Mutations in a minibinder against nicotine blue oxidoreductase

The starting design was a 66-residue minibinder that laid its third strand alongside a strand of its target, nicotine blue oxidoreductase from Actinomycetes. All structures and outcomes here were computed rather than measured, with each effect drawn from a comparison of predicted interfaces.

Target sequence: MQTAGLLLAAGAGRRMGTPKALVTDPRGPWLTRAVRLLVDGGCDPVTVVLGAAAAEAGRLLDDELEVEVEVQVVLAERWSEGMGASLGAGLTALGDTAAPAVLVTLVDLPDLVPEVVRRLVAAGDGPASLARAAYAGVPGHPVLLGREHWAGVVASAVGDQGARDYLATREVRLVECGDLATGHDVDTPR

Starting binder: MRDIERLPLDLSAEDIVDFVRSPNPAVRPELEELARREGLDLDVSKITNRSAEGRYDYWLYAGRRR

Predicted complex (target, then binder):
Amino acid sequence: MQTAGLLLAAGAGRRMGTPKALVTDPRGPWLTRAVRLLVDGGCDPVTVVLGAAAAEAGRLLDDELEVEVEVQVVLAERWSEGMGASLGAGLTALGDTAAPAVLVTLVDLPDLVPEVVRRLVAAGDGPASLARAAYAGVPGHPVLLGREHWAGVVASAVGDQGARDYLATREVRLVECGDLATGHDVDTPR
Amino acid sequence: MRDIERLPLDLSAEDIVDFVRSPNPAVRPELEELARREGLDLDVSKITNRSAEGRYDYWLYAGRRR
Repeated sequence: MQTAGLLLAAGAGRRMGTPKALVTDPRGPWLTRAVRLLVDGGCDPVTVVLGAAAAEAGRLLDDELEVEVEVQVVLAERWSEGMGASLGAGLTALGDTAAPAVLVTLVDLPDLVPEVVRRLVAAGDGPASLARAAYAGVPGHPVLLGREHWAGVVASAVGDQGARDYLATREVRLVECGDLATGHDVDTPR
Repeated sequence: MRDIERLPLDLSAEDIVDFVRSPNPAVRPELEELARREGLDLDVSKITNRSAEGRYDYWLYAGRRR
């Protein structure tokens, strides 16, 4: 059974001035690049959580992804309450799968490369695993959540903190990826 | 109440008391009424699966303790 991929792309992008799922730069749309990142990194299935501009983002996925790329799209009705609602909806939808773990990433990390995903998937050790990427020692995304942790993450995910509070009290393996990527998010337009 | 499938509670959080799914959006008013009677908030997500075999939708409903 493969590690699932979960892409959080629901944000309104208030500081960006546009929903994050619709952001494009010279290398193309962030949304489809993040889906390909997870696929090329070895995640299956790949689930995307949309919110702001979900209909437009869905069409972008339809138009830009190859038909062979299978994607589950989750629209969480409470997405505007913050990242916790999006993460919870995504994990709940993954409960229908047999996936032993999920790799969670964000749409606003356009500099990630599939090698980061591969390294984190390889660091996973089954349904009890907790791991996350670090960049020059600074913890970031993606985050690997073994299936045994999903219910606890759903219970504790509030506001904009995602899995942060759940992970703060637990041993999480840091997987250094600074040789591969910066780990920087993009939260303002250029 | 038809076209409803209850899901295992092995993913339930402390405040989630039931998970059901249905491809039929017409069941939603009944689920909303049930949640209201039980004092629960109803979290709703629409799931769209996209594959080479086609696309299909279903809704996931989670009853959450306030």

Binder Val44, Lys46, Thr48 and Arg50 made backbone hydrogen bonds with target Glu77, Leu75, Val73 and Val71, respectively. Salt bridges surrounded this pairing, from binder Arg21 to target Asp96, Arg28 to Glu77, Asp43 to Arg78, and Arg50 and Arg55 to Asp62. Binder Phe19 and Leu60 rested against Thr92 on a target helix.

The first mutant, K46E+A62S, was predicted to leave the binder about as potent as the starting design. Glu46 kept the bond to target Leu75, which runs through the backbone and so could plausibly survive a charge reversal. Position 62, on the binder's fourth strand, had no lasting contact as alanine or serine. Neither mutation was kept.

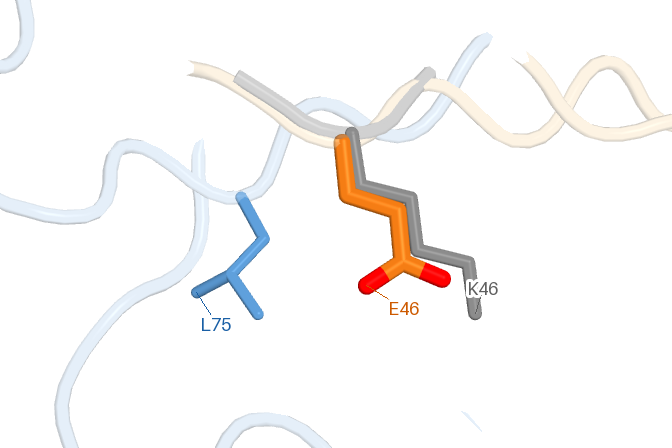
K46E beside target Leu75, with the old side chain gray, the new one orange and the target's residues blue. The close-ups each come from a single predicted structure, whose polar contacts are dashed; a bond that most other predictions lack is treated as absent in the text.

Predicted binding strength for D41Q+S51V was far lower than for the starting design. Binder Ser51 had sat in a loop against target Glu70, while Asp41 had no stable contact. The mutant could not be placed reliably on the target. A branched valine may have suited the loop poorly, but there were no new contacts to check this against.

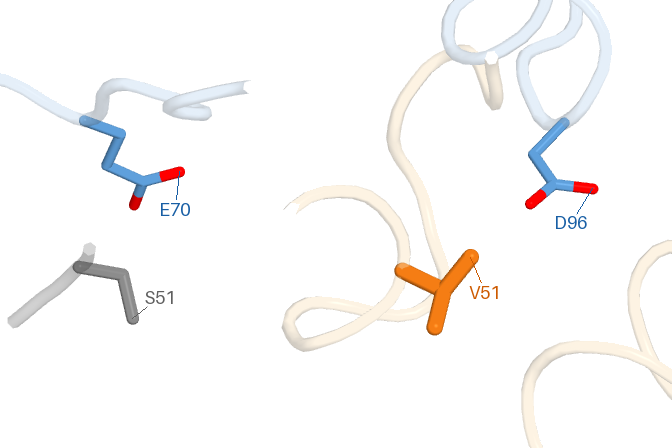
S51V overlaid on the earlier pose, with target Glu70 and Asp96.

In the S12T+I47V mutant, modelled recognition of the target improved over the starting design. On the pairing strand, the smaller Val47 kept isoleucine's contact with target Val74 and also met Gln72, which gained a hydrogen bond from binder Tyr58. Binder loop position 12 lost a faint contact with target Ala151, and neighboring Ala13 left target Ala155. Valine may have let the strands settle closer, although its effect was not isolated. This became the best design so far.

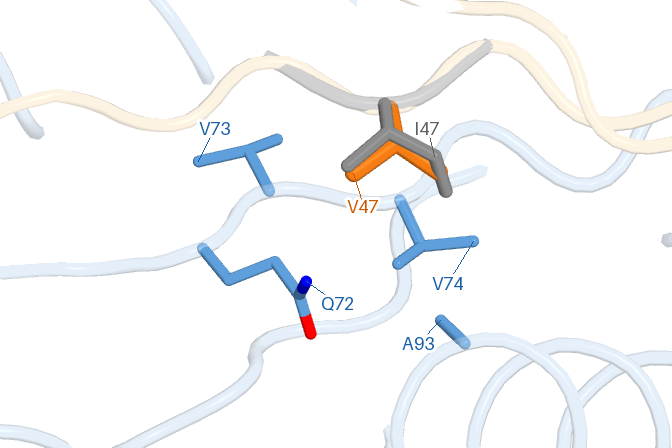
I47V with target Gln72, Val73, Val74 and Ala93.

Given K46Q+S51M, the binder was expected to bind far worse than the best design so far. Lys46 had paired with target Leu75 and Ser51 had touched target Glu70, but no dependable complex emerged for the mutant. Replacing Ser51 had again accompanied a large loss, suggesting that this loop preferred a small or polar residue.

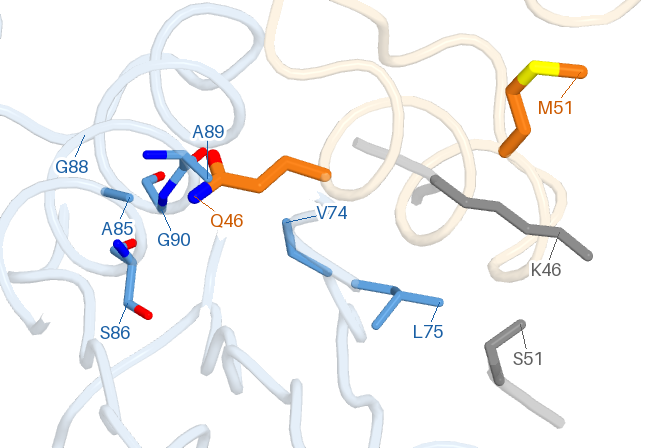
K46Q+S51M overlaid on the earlier pose, with target residues including Val74, Leu75 and Ala89.

Computed affinity after K46L+V47D stood far below that of the best design so far, and the binding mode became uncertain. Binder Lys46 had bonded to target Leu75, and Val47 had nestled against target Gln72 and Val74. Burying aspartate's charge beside Val74 would probably be costly, though Leu46 may have contributed.

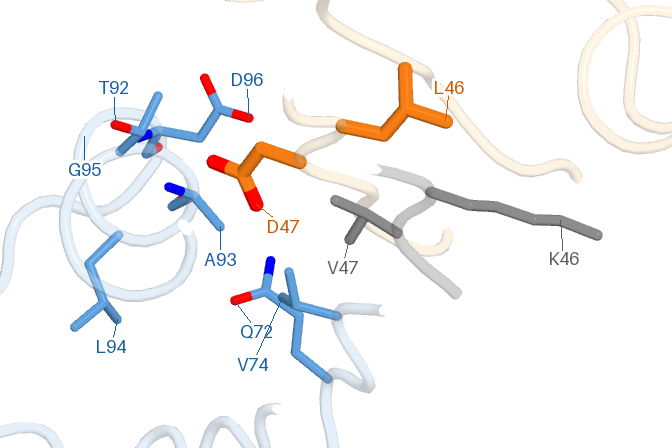
K46L+V47D overlaid on the earlier pose, with target residues including Gln72, Val74 and Asp96.

D41Q+D43Q rendered the binder about as potent, by prediction, as the best design so far. Gln43 gave up aspartate's salt bridge and only grazed target Arg78, while Gln41 came to lie against that arginine, perhaps compensating. The pair was not kept, but tolerance of D41Q here pointed toward S51V as the cause of the earlier loss.

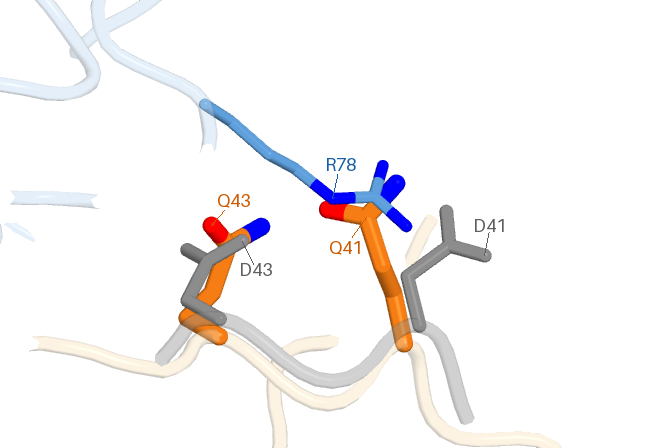
D41Q+D43Q beside target Arg78.

Modelled binding strength for V44M+K46L+V47A seemed far lower than for the best design so far. All three lay on the pairing strand, where Val44 had met target Glu77, Lys46 had met Leu75, and Val47 had met Gln72 and Val74. Alanine could have left that last patch underfilled, but without a trustworthy structure the cause stayed open.

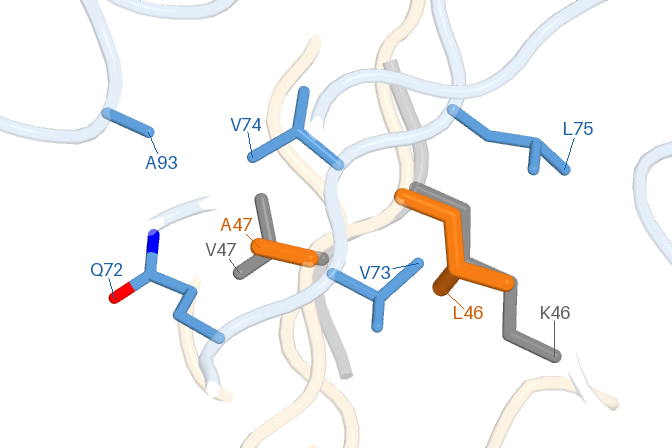
K46L+V47A with target Gln72, Val73, Val74, Leu75 and Ala93.

In the R28H+T48W mutant, predicted recognition was far poorer than in the best design so far, with no clear placement on the target. Arg28, on the binder's second helix, had formed a salt bridge with target Glu77 that a shorter, mostly neutral histidine would hardly replace. Tryptophan may also have crowded the strand where Thr48 had bonded to target Val73.

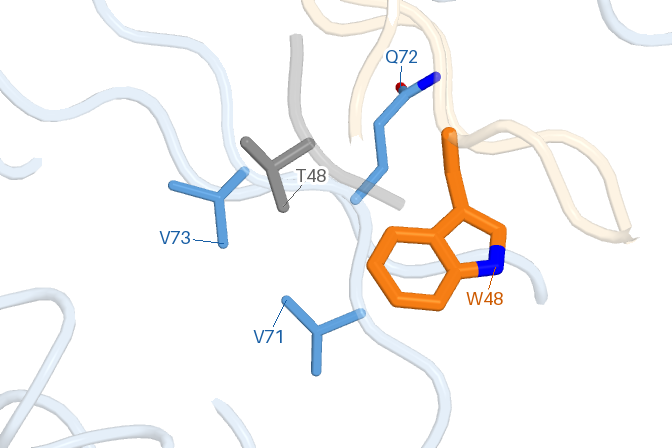
T48W overlaid on the earlier pose, with target Val71, Gln72 and Val73.

With F19R+R50Y, the binder was predicted to bind better than the best design so far. Tyr50 exchanged arginine's salt bridge to target Asp62 for a hydrogen bond, laid its ring against Asp62 and Val73, and kept the backbone bond to Val71. In a binder loop, Arg19 touched target Thr92 and Gly95 as phenylalanine had. Binder Val47 and Asn49 lost interactions with target Gln72, as did Ser51 with Glu70. The ring's added packing was a plausible source of the gain, though it was not tested alone. Both mutations were carried forward.

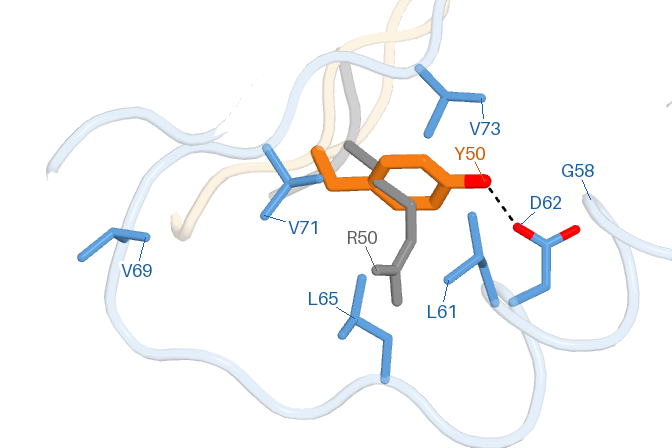
R50Y among target residues including Asp62, Val71 and Val73.

Predicted affinity after S45M+K46F+Y50R fell far below that of the best design so far. Met45 spread over target Val74, Leu75, Ala89 and Thr92, a region serine had only skimmed, and Phe46 kept the backbone bond to Leu75. Arg50 regained its salt bridge to target Asp62 but lacked the ring's packing and the backbone bond to Val71, and binder Tyr58 lost its bond to target Gln72. Added bulk midway along the strand may have loosened its end.

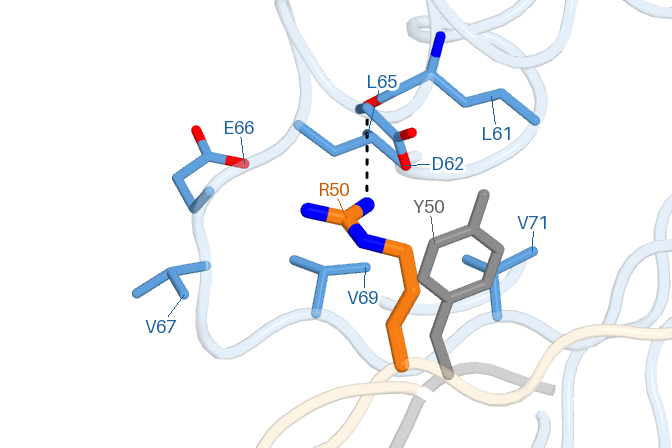
Y50R among target residues including Leu61, Asp62 and Val71.

Y50L+R64Q was predicted to render the binder far less potent than the best design so far, and gave no credible complex. Gln64, on the fourth strand, removed a positive charge near target Arg78, which would ordinarily help. Suspicion therefore fell on Leu50, which had neither tyrosine's hydroxyl for target Asp62 nor its flat ring for Val73.

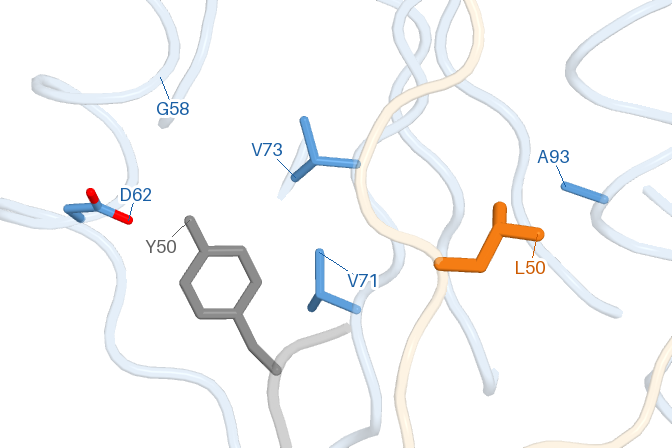
Y50L overlaid on the earlier pose, with target residues including Asp62, Val71 and Val73.

Computed binding strength for N49R+Y50F seemed about level with the best design so far. Where Asn49 had only brushed the target, Arg49 lay along its Glu70 and Gln72 and formed salt bridges with Glu70 and Asp96. Binder Arg19 also gained a hydrogen bond to the backbone of target Thr92. Phe50 retained ring packing and backbone pairing but lost the hydrogen bond to target Asp62. Gains and losses may have cancelled, and the mutant was set aside.

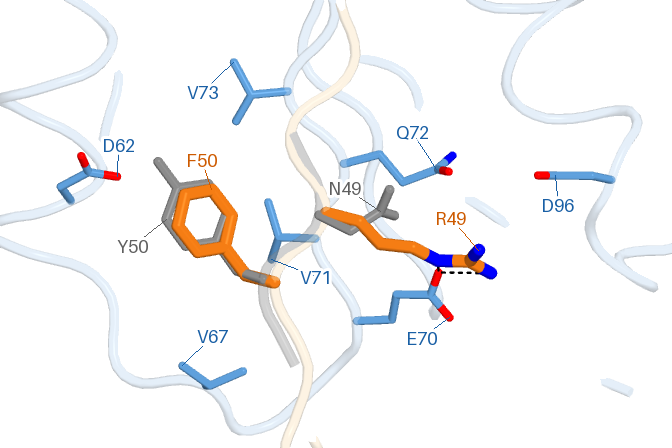
N49R+Y50F with target residues including Asp62, Glu70, Val73 and Asp96.

In the K46E+N49R+A62S mutant, predicted recognition improved over the best design so far. Arg49 again bridged to target Glu70 and Asp96, now with binder Tyr50 intact. Glu46 added packing to its backbone bond with target Leu75, while Ser62, like alanine, scarcely reached target Thr92. Since K46E+A62S had been neutral in the starting design, an arginine between acidic loops was the likeliest contributor. All three mutations were carried forward.

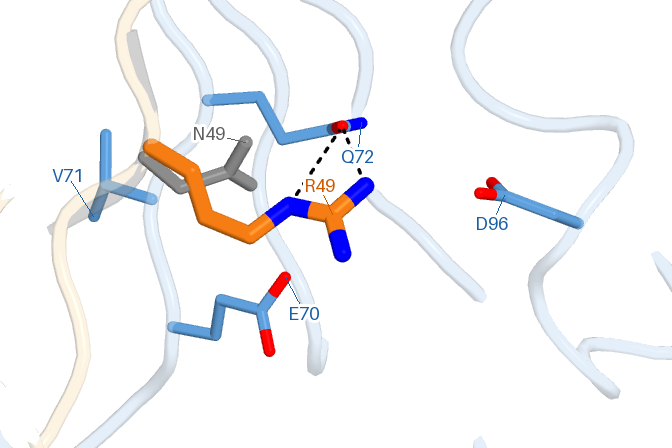
N49R with target Glu70, Val71, Gln72 and Asp96.

Once given V44I+T48W+L60W, the binder was expected to bind far worse than the best design so far, and its position was unresolved. Val44 and Thr48 had paired with target Glu77 and Val73, and Leu60, on the fourth strand, had fitted against target Thr92 and Ala93. Either tryptophan could have been too large, and T48W had now appeared in two large losses.

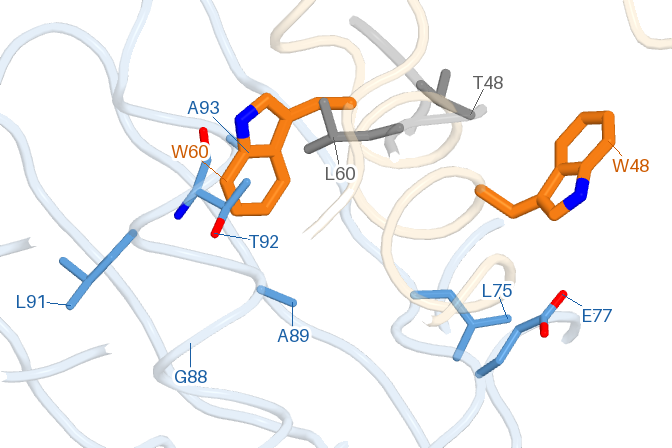
T48W+L60W overlaid on the earlier pose, with target residues including Leu75, Thr92 and Ala93.

R2V+R19G left the modelled binder about as potent as the best design so far and was not adopted. Position 2, on the first strand, had no persistent contact either way. Gly19 lost most of arginine's contact with target Thr92 and Gly95, while binder Met1 picked up target Ala93. The side chain at position 19 thus appeared dispensable, which favored R50Y as the source of the earlier gain.

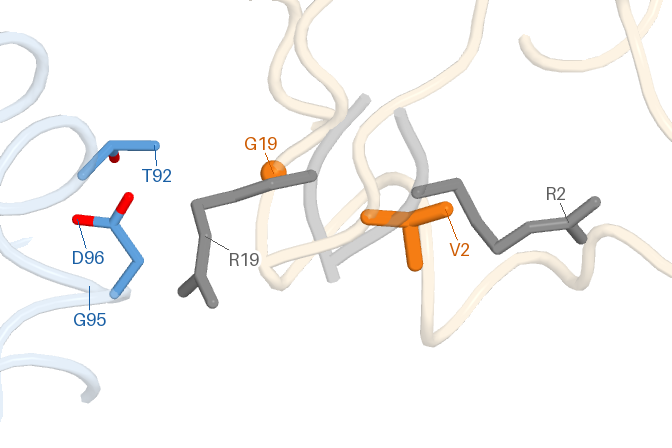
R2V+R19G with target Thr92, Gly95 and Asp96.

Predicted binding strength for E46N+L60P was far lower than for the best design so far, with no reliable docking. Glu46 had held target Leu75, and Leu60 had covered target Thr92 and Ala93. Proline lacks a backbone amide hydrogen and may have distorted the binder's fourth strand, though a cost from Asn46 could not be excluded.

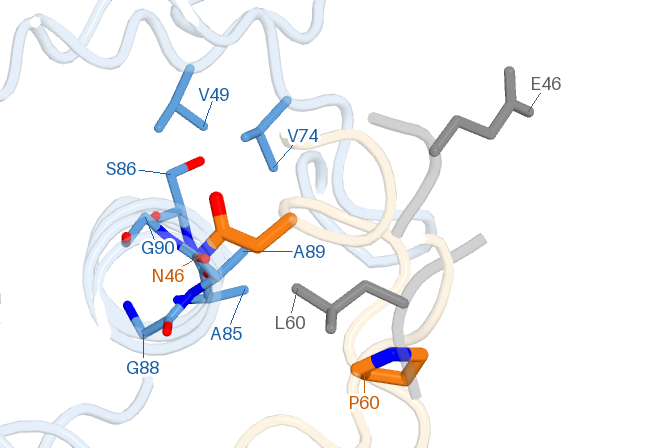
E46N+L60P overlaid on the earlier pose, with target residues including Val74, Gly88 and Ala89.

In the Y50F+L60A mutant, computed recognition was far poorer than in the best design so far. Ala60 no longer reached target Thr92 and Ala93, and Phe50 kept its packing but lost the hydrogen bond to target Asp62. Binder Glu46 also came near the like charge of target Glu77. Y50F had been tolerated alongside N49R, so losing leucine probably mattered more, although both could have cost something.

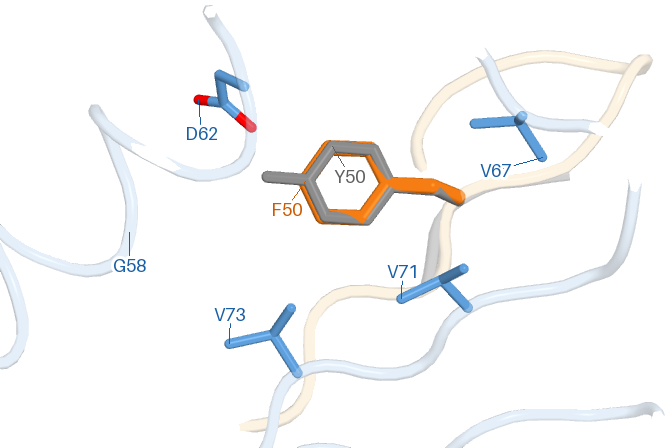
Y50F with target Gly58, Asp62, Val67, Val71 and Val73.

Expected affinity after Y50E+R55K stood far below that of the best design so far, and no convincing complex formed. Both binder positions had engaged target Asp62, Tyr50 by a hydrogen bond and packing, and Arg55 by a salt bridge. Glutamate probably introduced repulsion while removing the ring, and the shorter lysine may have bridged less well.

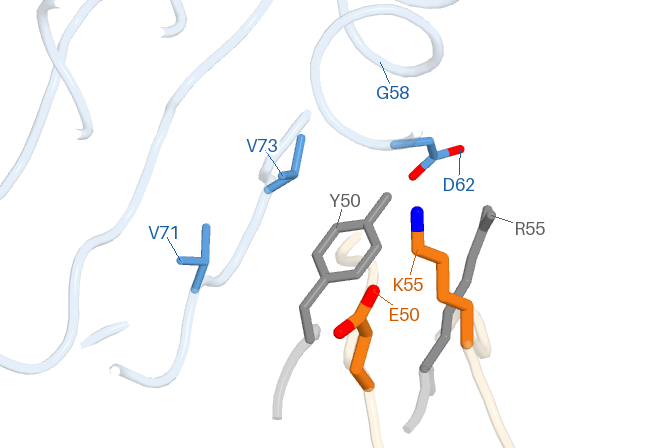
Y50E+R55K overlaid on the earlier pose, with target Gly58, Asp62, Val71 and Val73.

The best design overall carried S12T+F19R+K46E+I47V+N49R+R50Y+A62S. It was predicted to bind far better than the starting design, and its interface was modelled with confidence.

Final binder: MRDIERLPLDLTAEDIVDRVRSPNPAVRPELEELARREGLDLDVSEVTRYSAEGRYDYWLYSGRRR

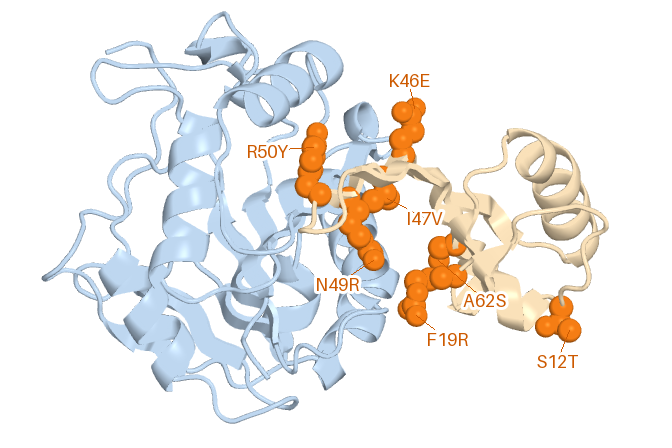
The whole final complex, with the target pale blue, the binder pale orange and the side chains that differ from the start as orange spheres.

The predictions favored a binder whose positions 44, 46, 48 and 50 paired through the backbone with the target from Glu77 to Val71. Around that pairing, they favored valine at binder position 47 against target Val74, leucine at 60 against Thr92 and Ala93, and an aromatic ring at 50 over Val73, preferably tyrosine for its hydrogen bond to Asp62. The target's acidic rim suited binder arginines, with position 49 reaching Glu70 and Asp96, 21 reaching Asp96, 28 reaching Glu77, and 55 reaching Asp62. Binder positions 2, 19, 41, 43 and 62 tolerated change, and 46 accepted lysine or glutamate.

Because mutations always came in groups, the cautions remained inferences. On the binder, the predictions argued against tryptophan at 48, aspartate or alanine at 47, leucine or glutamate at 50, valine or methionine in place of Ser51, bulky residues at 45 and 46 together, and alanine, proline or tryptophan in place of Leu60.